# Side-chain replacements in a helical minibinder against a fungal CENP-V/GFA protein

A binder for this site has to cover nonpolar side chains that lie among lysines, an arginine, glutamates and serine-rich loops. The chemical problem is to bury the former while leaving the polar groups with partners or access to water. The target was a CENP-V/GFA domain-containing protein from Agaricineae, possibly represented by a single domain, and the binder was a helical minibinder of 74 residues. All structures and outcomes described here were computed, and none was tested experimentally.

Target sequence: MSSSSSSSSPKVRKGSCLCQAIKYEVTGEPITFRICHCGNCKKASGSSFMSNLFFTGKQIRILTGEDKMKFYPDRNTSSGHALNRHFCTECGSNVFLTPTSPQAIAKDVKIVTTGTLDDPFSTPVKAELFPEQKADWVVGIHVQPSKPKL

Starting binder: NIVDEMVRITLRMISTVNMMILDAEYLKVKLGNDPENKGAIEALDEMIKELDKILAELYKLEKKLRKLQRAQHQ

Computed backbone of the complex, before any changes:
Amino acid sequence: MSSSSSSSSPKVRKGSCLCQAIKYEVTGEPITFRICHCGNCKKASGSSFMSNLFFTGKQIRILTGEDKMKFYPDRNTSSGHALNRHFCTECGSNVFLTPTSPQAIAKDVKIVTTGTLDDPFSTPVKAELFPEQKADWVVGIHVQPSKPKL
Amino acid sequence: NIVDEMVRITLRMISTVNMMILDAEYLKVKLGNDPENKGAIEALDEMIKELDKILAELYKLEKKLRKLQRAQHQ
């Protein structure tokens, strides 16, 4: 059997909402991984922080359930631009975030919540945002700032 | 009140600096691993390092202002 495997393919990881109505894939590695301790992220996740993997929109493909997804335009931001928080209308899972500043739109920023990513990833946490709002009992987040690799 | 507004201004500064750091991270990825971009990648890393220093000072300021805010509500 002749196998032509001269090209490497980027890794594909699968994700889904709680009820499985929304299924998606991410291709390749995230640009960065951030933990956010701000109050809005706590309320959106129902947790003491939100765990966010940053991609470009071209890395994300919604396989099923796009018609079951809506977003909340979170305008309570210091930037004056809404952060769109995408969720499943059937189960409430927060799946994606999309910032709406002109620069974020131009860079096609798309954020995946790690809790909805089903496949494992090894990207280290690069930053904690709003650490002064971090709950005192949250310990053991290991931040490894990225080092450029050329 | 005044202290509340000072906190809001500080949070706006924090948000802006965090967005600048994110923009730099995306630019680094866009430039990729091309050796011709080594100097630009190094400059972006220096920019992120300086922005991180500013961010650390803004978090210290937020902490100070929130203590003042709590003292006014006692």

In the starting model, binder helix 1 laid L22 against target R34 and F54, and Y26 against target I31, F55, T56, K107 and V109. Helix 2 brought Y59 to target F130 and P131. Each step was compared with the parent, meaning the best design up to that point. Replacements always refer to the binder.

## 1. M47R and K53E

M47 and K53, both in helix 2, had no lasting contact with the target. With arginine and glutamate in their places, the modelled interface improved, and this variant became the parent.

Neither new residue engaged the target, although binder L11, M19 and L22 gained contacts with target S78, A104 and I31, respectively. The effect was presumably indirect and could not be assigned to either replacement.

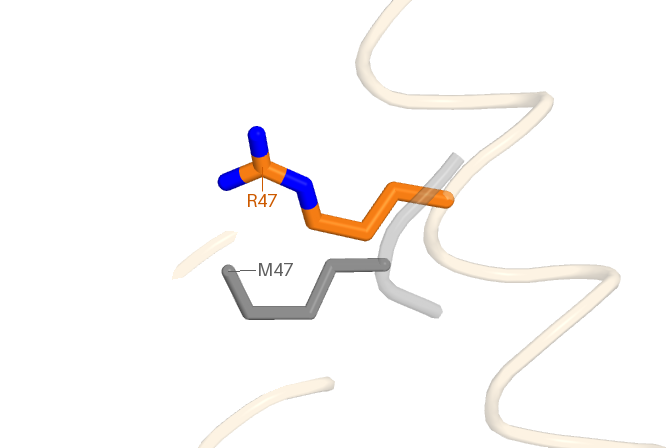
M47R, with no target residue near enough to draw; in the close-ups, old side chains are gray, new ones orange and target residues blue. Only one of the repeated predictions is pictured each time, with dashes for its possible hydrogen bonds; a bond that most other predictions lack is treated as absent in the text.

## 2. N18M and Y59E

N18 in helix 1 shared a backbone hydrogen bond with target R34, while Y59 in helix 2 rested on target L129, F130 and P131. The double replacement was disfavored by the calculation.

M18 only grazed target L129. E59 retained L129 and F130 and hydrogen-bonded to the F130 backbone, but lost P131. Salt bridges formed from binder E25 and D52 to target K126 and R34, while that between binder K63 and target E132 disappeared. Glutamate probably covered this nonpolar stretch less well than a ring, though N18M may have shared the cost.

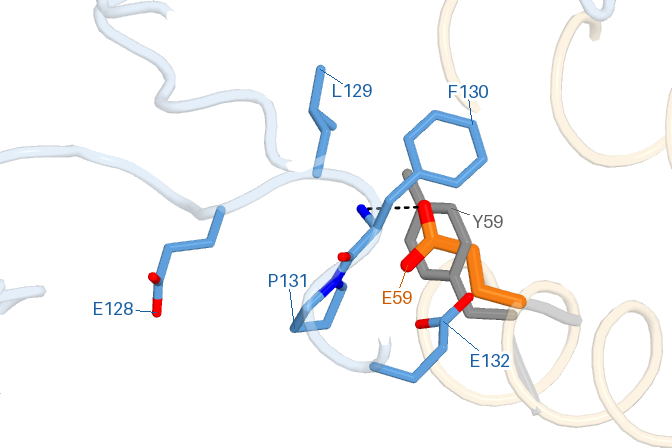
Y59E beside target E128, L129, F130, P131 and E132.

## 3. E25Q and K28R

In helix 1, E25 lightly brushed target I31, T32, K126 and S146, and K28 had no regular partner. The modelled interface deteriorated when both were replaced.

Q25 settled against target T32, R28 remained unengaged, and binder L11 and S15 lost their contacts with the target's S78–S79 loop. Removing a negative charge near target R34 and K126 may have been unfavorable, but the two changes were not separated.

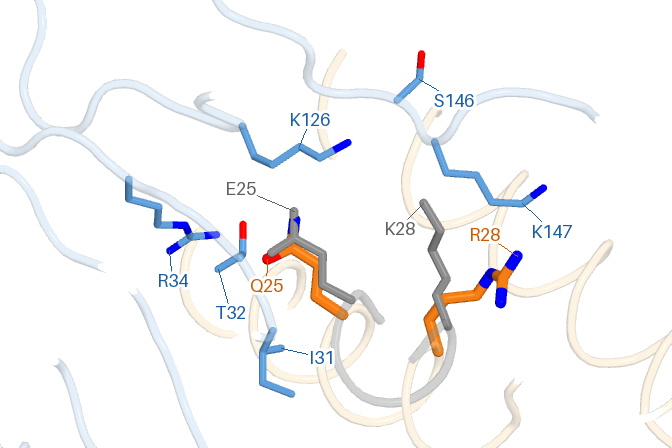
E25Q and K28R with target I31, T32, R34, K126, S146 and K147.

## 4. L11E and D45T

L11 in helix 1 leaned on target S78, and D45 in helix 2 on target S146. By the model, the variant was less likely to bind.

It could not be placed reliably on the target, so no new contacts could be read. Charging a nonpolar contact residue was one plausible cause, and removing an acid near target K147 was another.

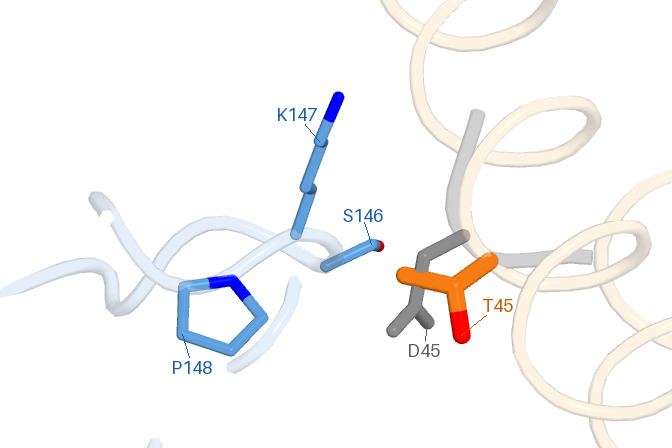
D45T near target S146, K147 and P148.

## 5. N18M

Here N18, with its backbone hydrogen bond to target R34, was replaced alone. The change was predicted to destabilize the complex.

Methionine lay against target L129, but the hydrogen bond was absent and, as in step 2, binder K28 came close to the like charge of target K126. The added nonpolar contact apparently did not repay these changes. N18M could thus have accounted for some or all of the loss in step 2.

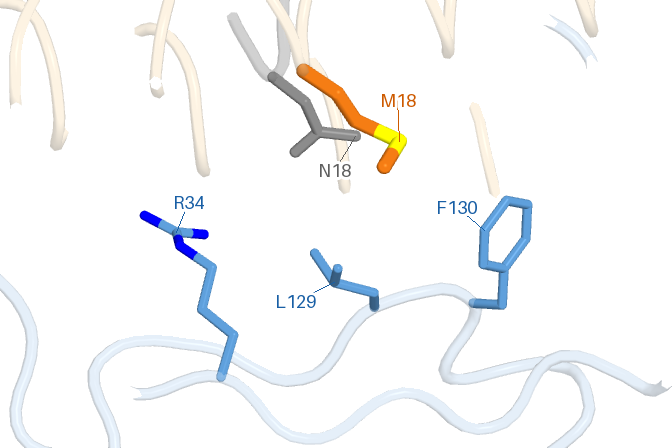
N18M with target R34, L129 and F130.

## 6. L11E and Y59E

These replacements put acids in place of L11, which touched target S78, and Y59, which covered target L129, F130 and P131. The pair was predicted to be severely damaging.

No dependable binding arrangement emerged. Y59E had still allowed one in step 2, whereas both variants carrying L11E lacked one. This cast suspicion on glutamate at position 11, which would be costly to strip of water, although it was never tested alone.

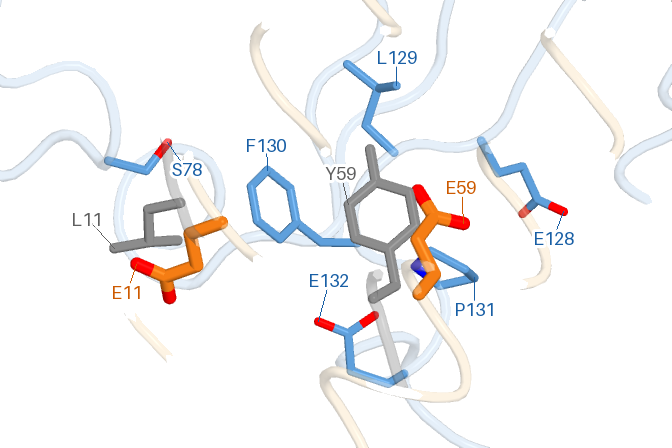
Y59E and L11E with target S78, E128, L129, F130, P131 and E132.

## 7. S15T and K28E

S15 in helix 1 sat against target S78 and S79, while K28 made no persistent contact. The calculation disfavored the combination.

The binder shifted on the target. T15 only skimmed target S78 and F130, E28 found no partner, and binder L22 lost target I31 and V109. Threonine's extra methyl group may have fitted the loop poorly, though the charge reversal at position 28 could also have contributed.

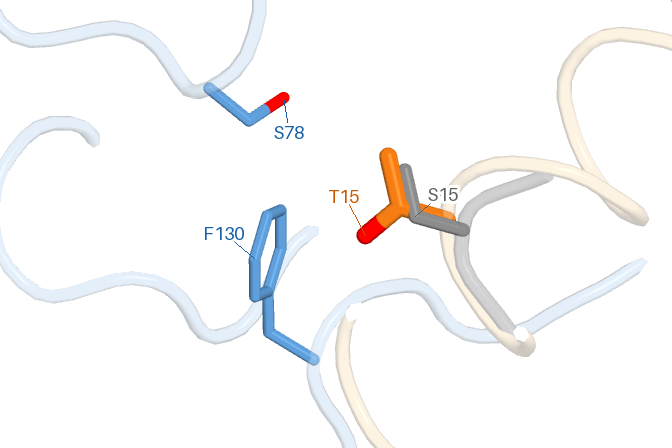
S15T near target S78 and F130, with the old binder overlaid on the new pose.

## 8. D45A

D45, which touched target S146 from helix 2, was shortened to alanine. The modelled interface deteriorated.

A45 no longer held the target, and binder M19, L22 and Y59 lost target A104, I31 and L129, respectively. New contacts from binder Y26 to target F55 and V109 did not compensate. Aspartate may have helped to position helix 2 beside the target's S146–K147 segment, a reading also compatible with step 4.

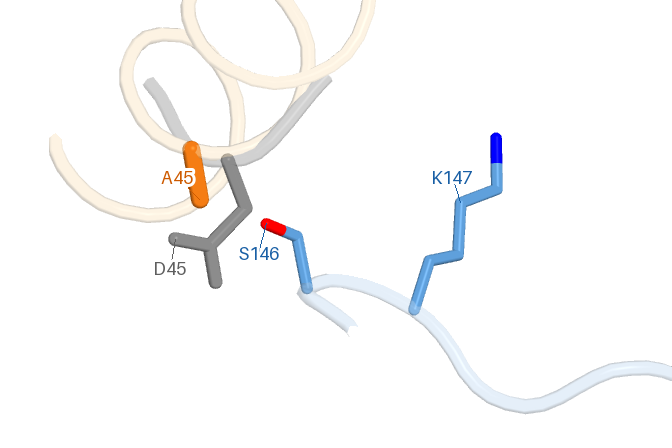
D45A beside target S146 and K147.

## 9. S15L

Leucine alone was introduced at S15, whose small side chain met target S78 and S79. This was predicted to destabilize the complex greatly.

The model found no convincing placement for the binder. A branched, nonpolar side chain probably suited the close approach to this polar loop much less well than serine did.

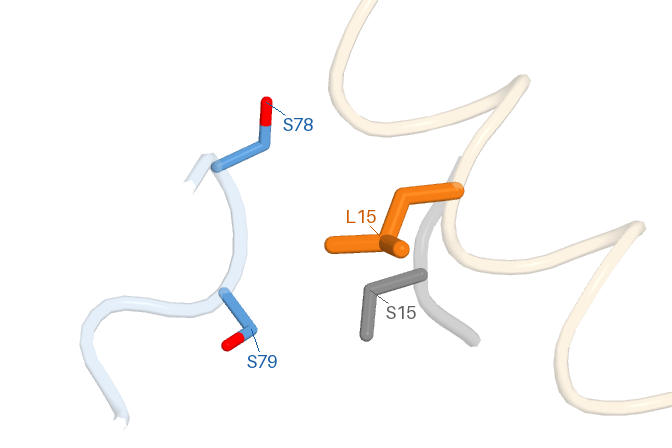
S15L at target S78 and S79.

## 10. E46Q

E46 in helix 2 had no sustained contact with the target. Its conversion to the neutral amide was predicted to be tolerated, without advantage, and the parent was retained.

Q46 was equally unengaged. The three contacts gained in step 1 disappeared while others formed, including one between binder L22 and target R34. Such contacts could evidently be exchanged at little predicted cost.

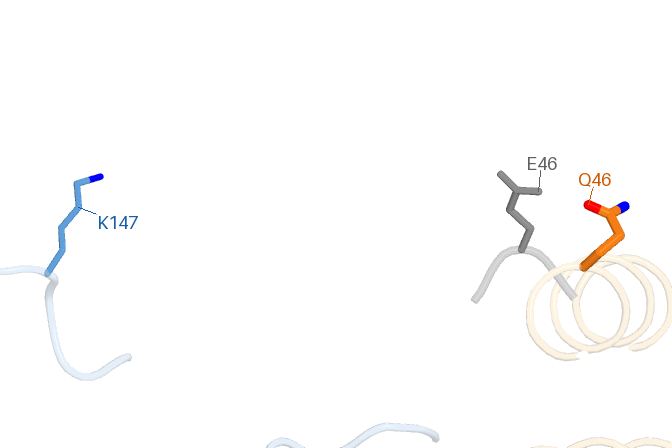
E46Q near target K147.

## 11. S15T and D23V

Both positions lay in helix 1, S15 against target S78 and S79, and D23 in a salt bridge with target K107. The variant was far less likely to bind, by the model.

Its position on the target was too uncertain to interpret. The loss exceeded that seen with S15T in step 7, perhaps because valine could offer the lysine neither a charge nor a hydrogen bond. Neither replacement was examined alone.

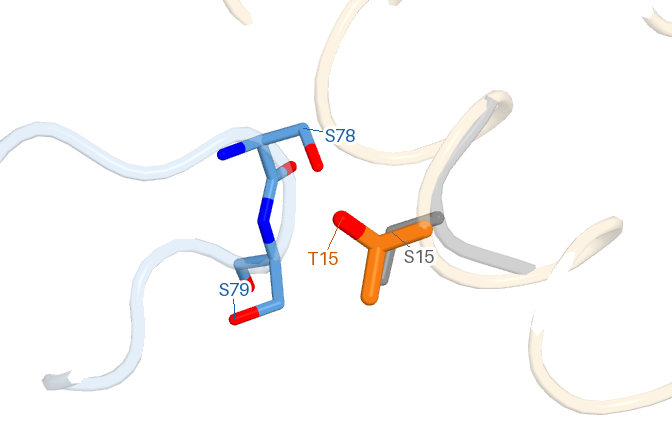
S15T at target S78 and S79, with the variant overlaid on the earlier design's pose.

## 12. S15F

The serine facing target S78 and S79 was next exchanged for phenylalanine. The calculation disfavored this replacement.

F15 kept target S79 and reached S101, but gave up S78. Since the penalty was smaller than for leucine, volume alone did not explain this position. The flat ring may have found a partial accommodation toward S101, while serine remained the better fit.

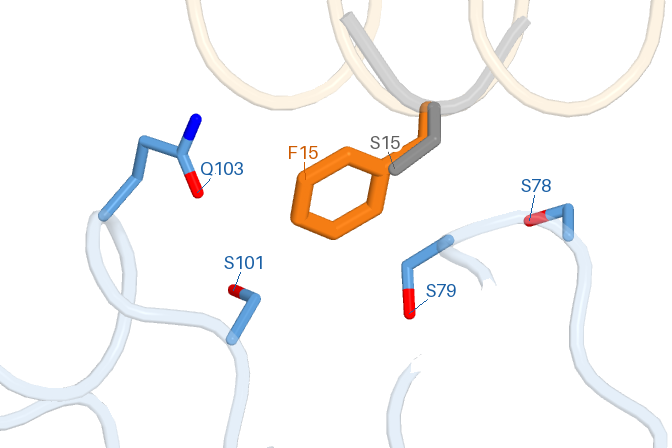
S15F among target S78, S79, S101 and Q103.

## 13. M19D and E62L

M19 in helix 1 lay against target Q103 and A104, and E62 in helix 2 made only glancing contact with target Q133. Together the replacements were predicted to be advantageous, and both entered the parent.

D19 scarcely reached target S101, whereas L62 rested on target F130 and E132. The salt bridge from binder K63 to target E132 was lost. Covering F130 with leucine while removing an acid near E132 offered a plausible explanation, but the contribution of M19D remained unresolved.

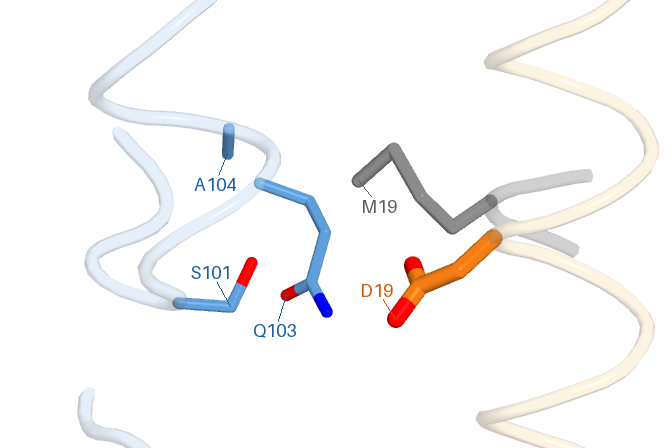
M19D with target S101, Q103 and A104.

## 14. K49A

K49 in helix 2 had no stable partner on the target. Alanine there was predicted to stabilize the complex, and the variant became the new parent.

A49 just brushed target K147, and binder D45 regained contact with target S146. Removing a long, positive side chain probably eased the approach to the target lysine, and alanine's preference for helices may also have helped.

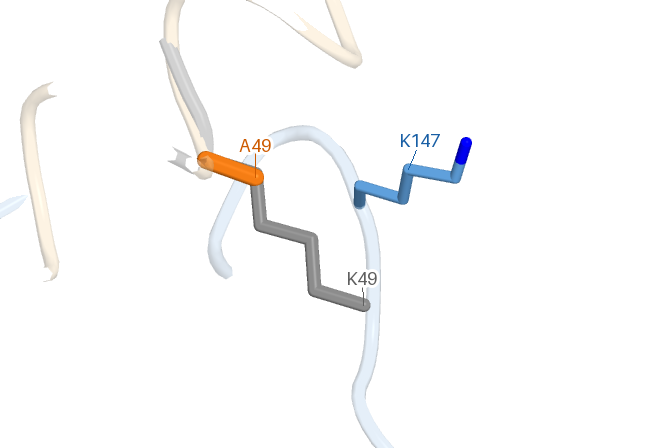
K49A beside target K147.

## 15. D23T and A40K

D23 formed a salt bridge with target K107, while A40 in helix 2 lay clear of the target. The modelled interface was about as good after both replacements, and neither was kept.

T23 hydrogen-bonded to target K107, which binder L22 now also touched, and K40 stayed unengaged. A neutral hydrogen-bond acceptor thus seemed able to stand in for the acid, an option that valine had lacked in step 11.

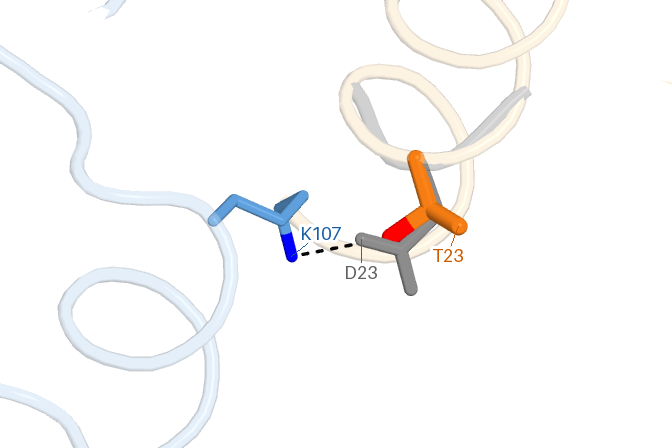
D23T with target K107.

## 16. L68I

L68, late in helix 2, lay away from the target. The calculation was essentially indifferent to its replacement by isoleucine, so the parent stood.

I68 made no contact either, as expected for an exchange of isomers outside the interface.

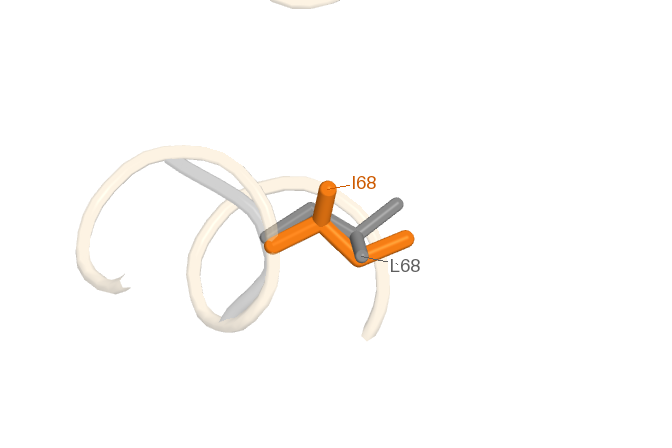
L68I, with no target residue close enough to draw.

## 17. L22G and E25K

In helix 1, L22 covered target F54 and V109, while E25 now lay against target T32, hydrogen-bonded to it and formed a salt bridge with target R34. The modelled interface deteriorated sharply with the two replacements.

No credible docked arrangement remained. Glycine removed a nonpolar side chain and tends to loosen helices, while lysine set a positive charge near an arginine. Either could have been responsible.

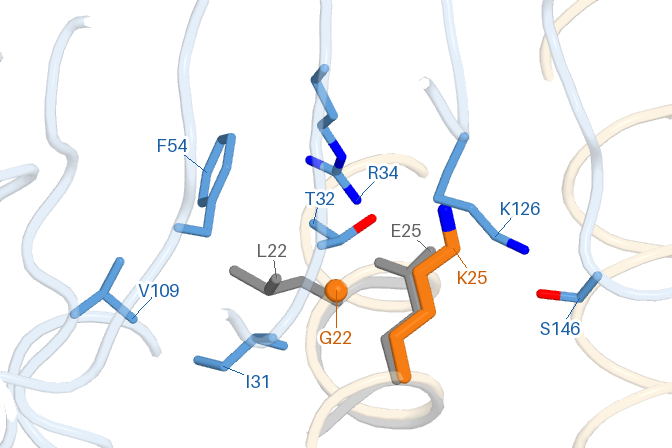
E25K and L22G with target I31, T32, R34, F54, V109, K126 and S146, the variant overlaid on the earlier design's pose.

## 18. K63A

K63 in helix 2 touched target E132, though no longer through a salt bridge. Truncation to alanine was predicted to make little difference and was not adopted.

A63 still met E132, suggesting that this contact needed neither the length nor the charge of lysine.

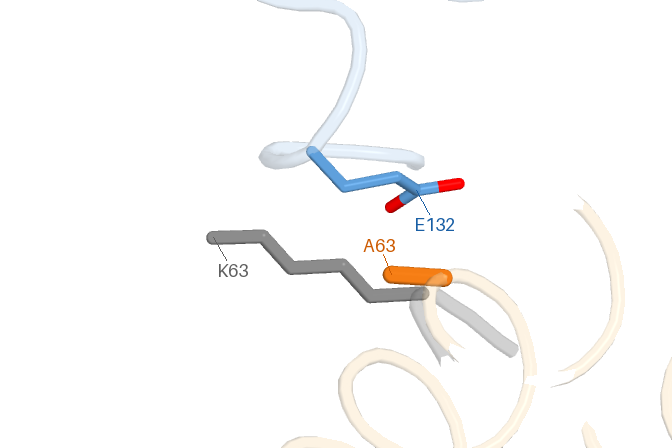
K63A beside target E132.

## 19. A40K

A40, which had no regular target contact, was replaced on its own. Lysine was predicted to be tolerated but brought no gain, and the parent was kept.

K40 remained out of contact. This result also suggested that D23T had been nearly neutral in step 15, rather than offset by its companion.

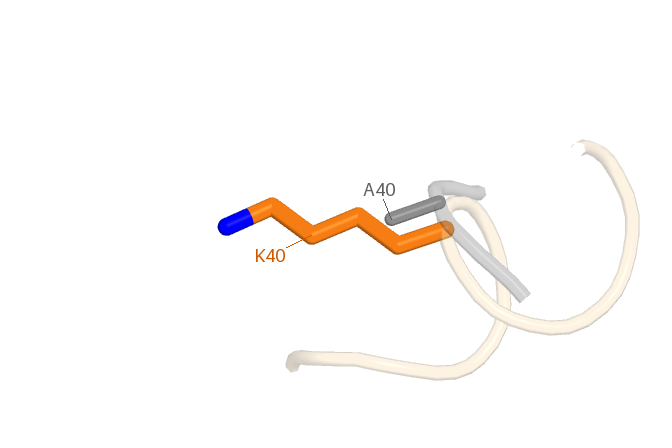
A40K, with no target residue within drawing distance.

## The resulting design and the preferences of the site

The best design was the parent established in step 14, carrying M19D, M47R, K49A, K53E and E62L. The calculation favored it by a wide margin over the starting binder and modelled its interface with confidence.

Final binder: NIVDEMVRITLRMISTVNDMILDAEYLKVKLGNDPENKGAIEALDERIAELDEILAELYKLLKKLRKLQRAQHQ

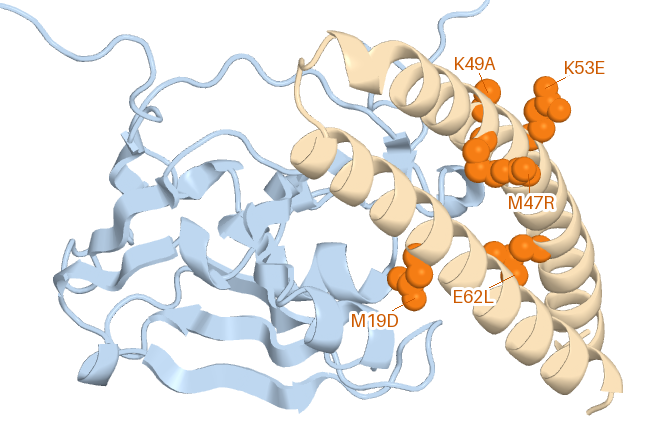
The final complex, with the target in pale blue, the binder in pale orange and side chains differing from the start as orange spheres.

The predictions favored nonpolar cover for two areas of the target. Binder L22 lay on target F54 and V109, beside Y26 on target I31, T56 and K107, while binder L11, Y59 and L62 gathered around target F130. This evidence came from contacts and paired replacements, and Y26 itself was never varied.

Around these areas, the model preferred small or polar side chains on the binder: serine at 15 against the target's S78–S79 loop, asparagine at 18 and glutamate at 25 by target R34, and aspartate at 45 by target S146. Position 23 accepted aspartate or threonine as a partner for target K107, and alanine was preferred to lysine at 49, near target K147. The changes tried at 40, 46, 63 and 68 mattered little.

The calculations argued most directly against enlarging S15, placing methionine at 18 or trimming D45 to alanine. With less certainty, because the replacements came in pairs, they also argued against acids at 11 and 59, glycine at 22, valine at 23 and loss of the negative charge at 25.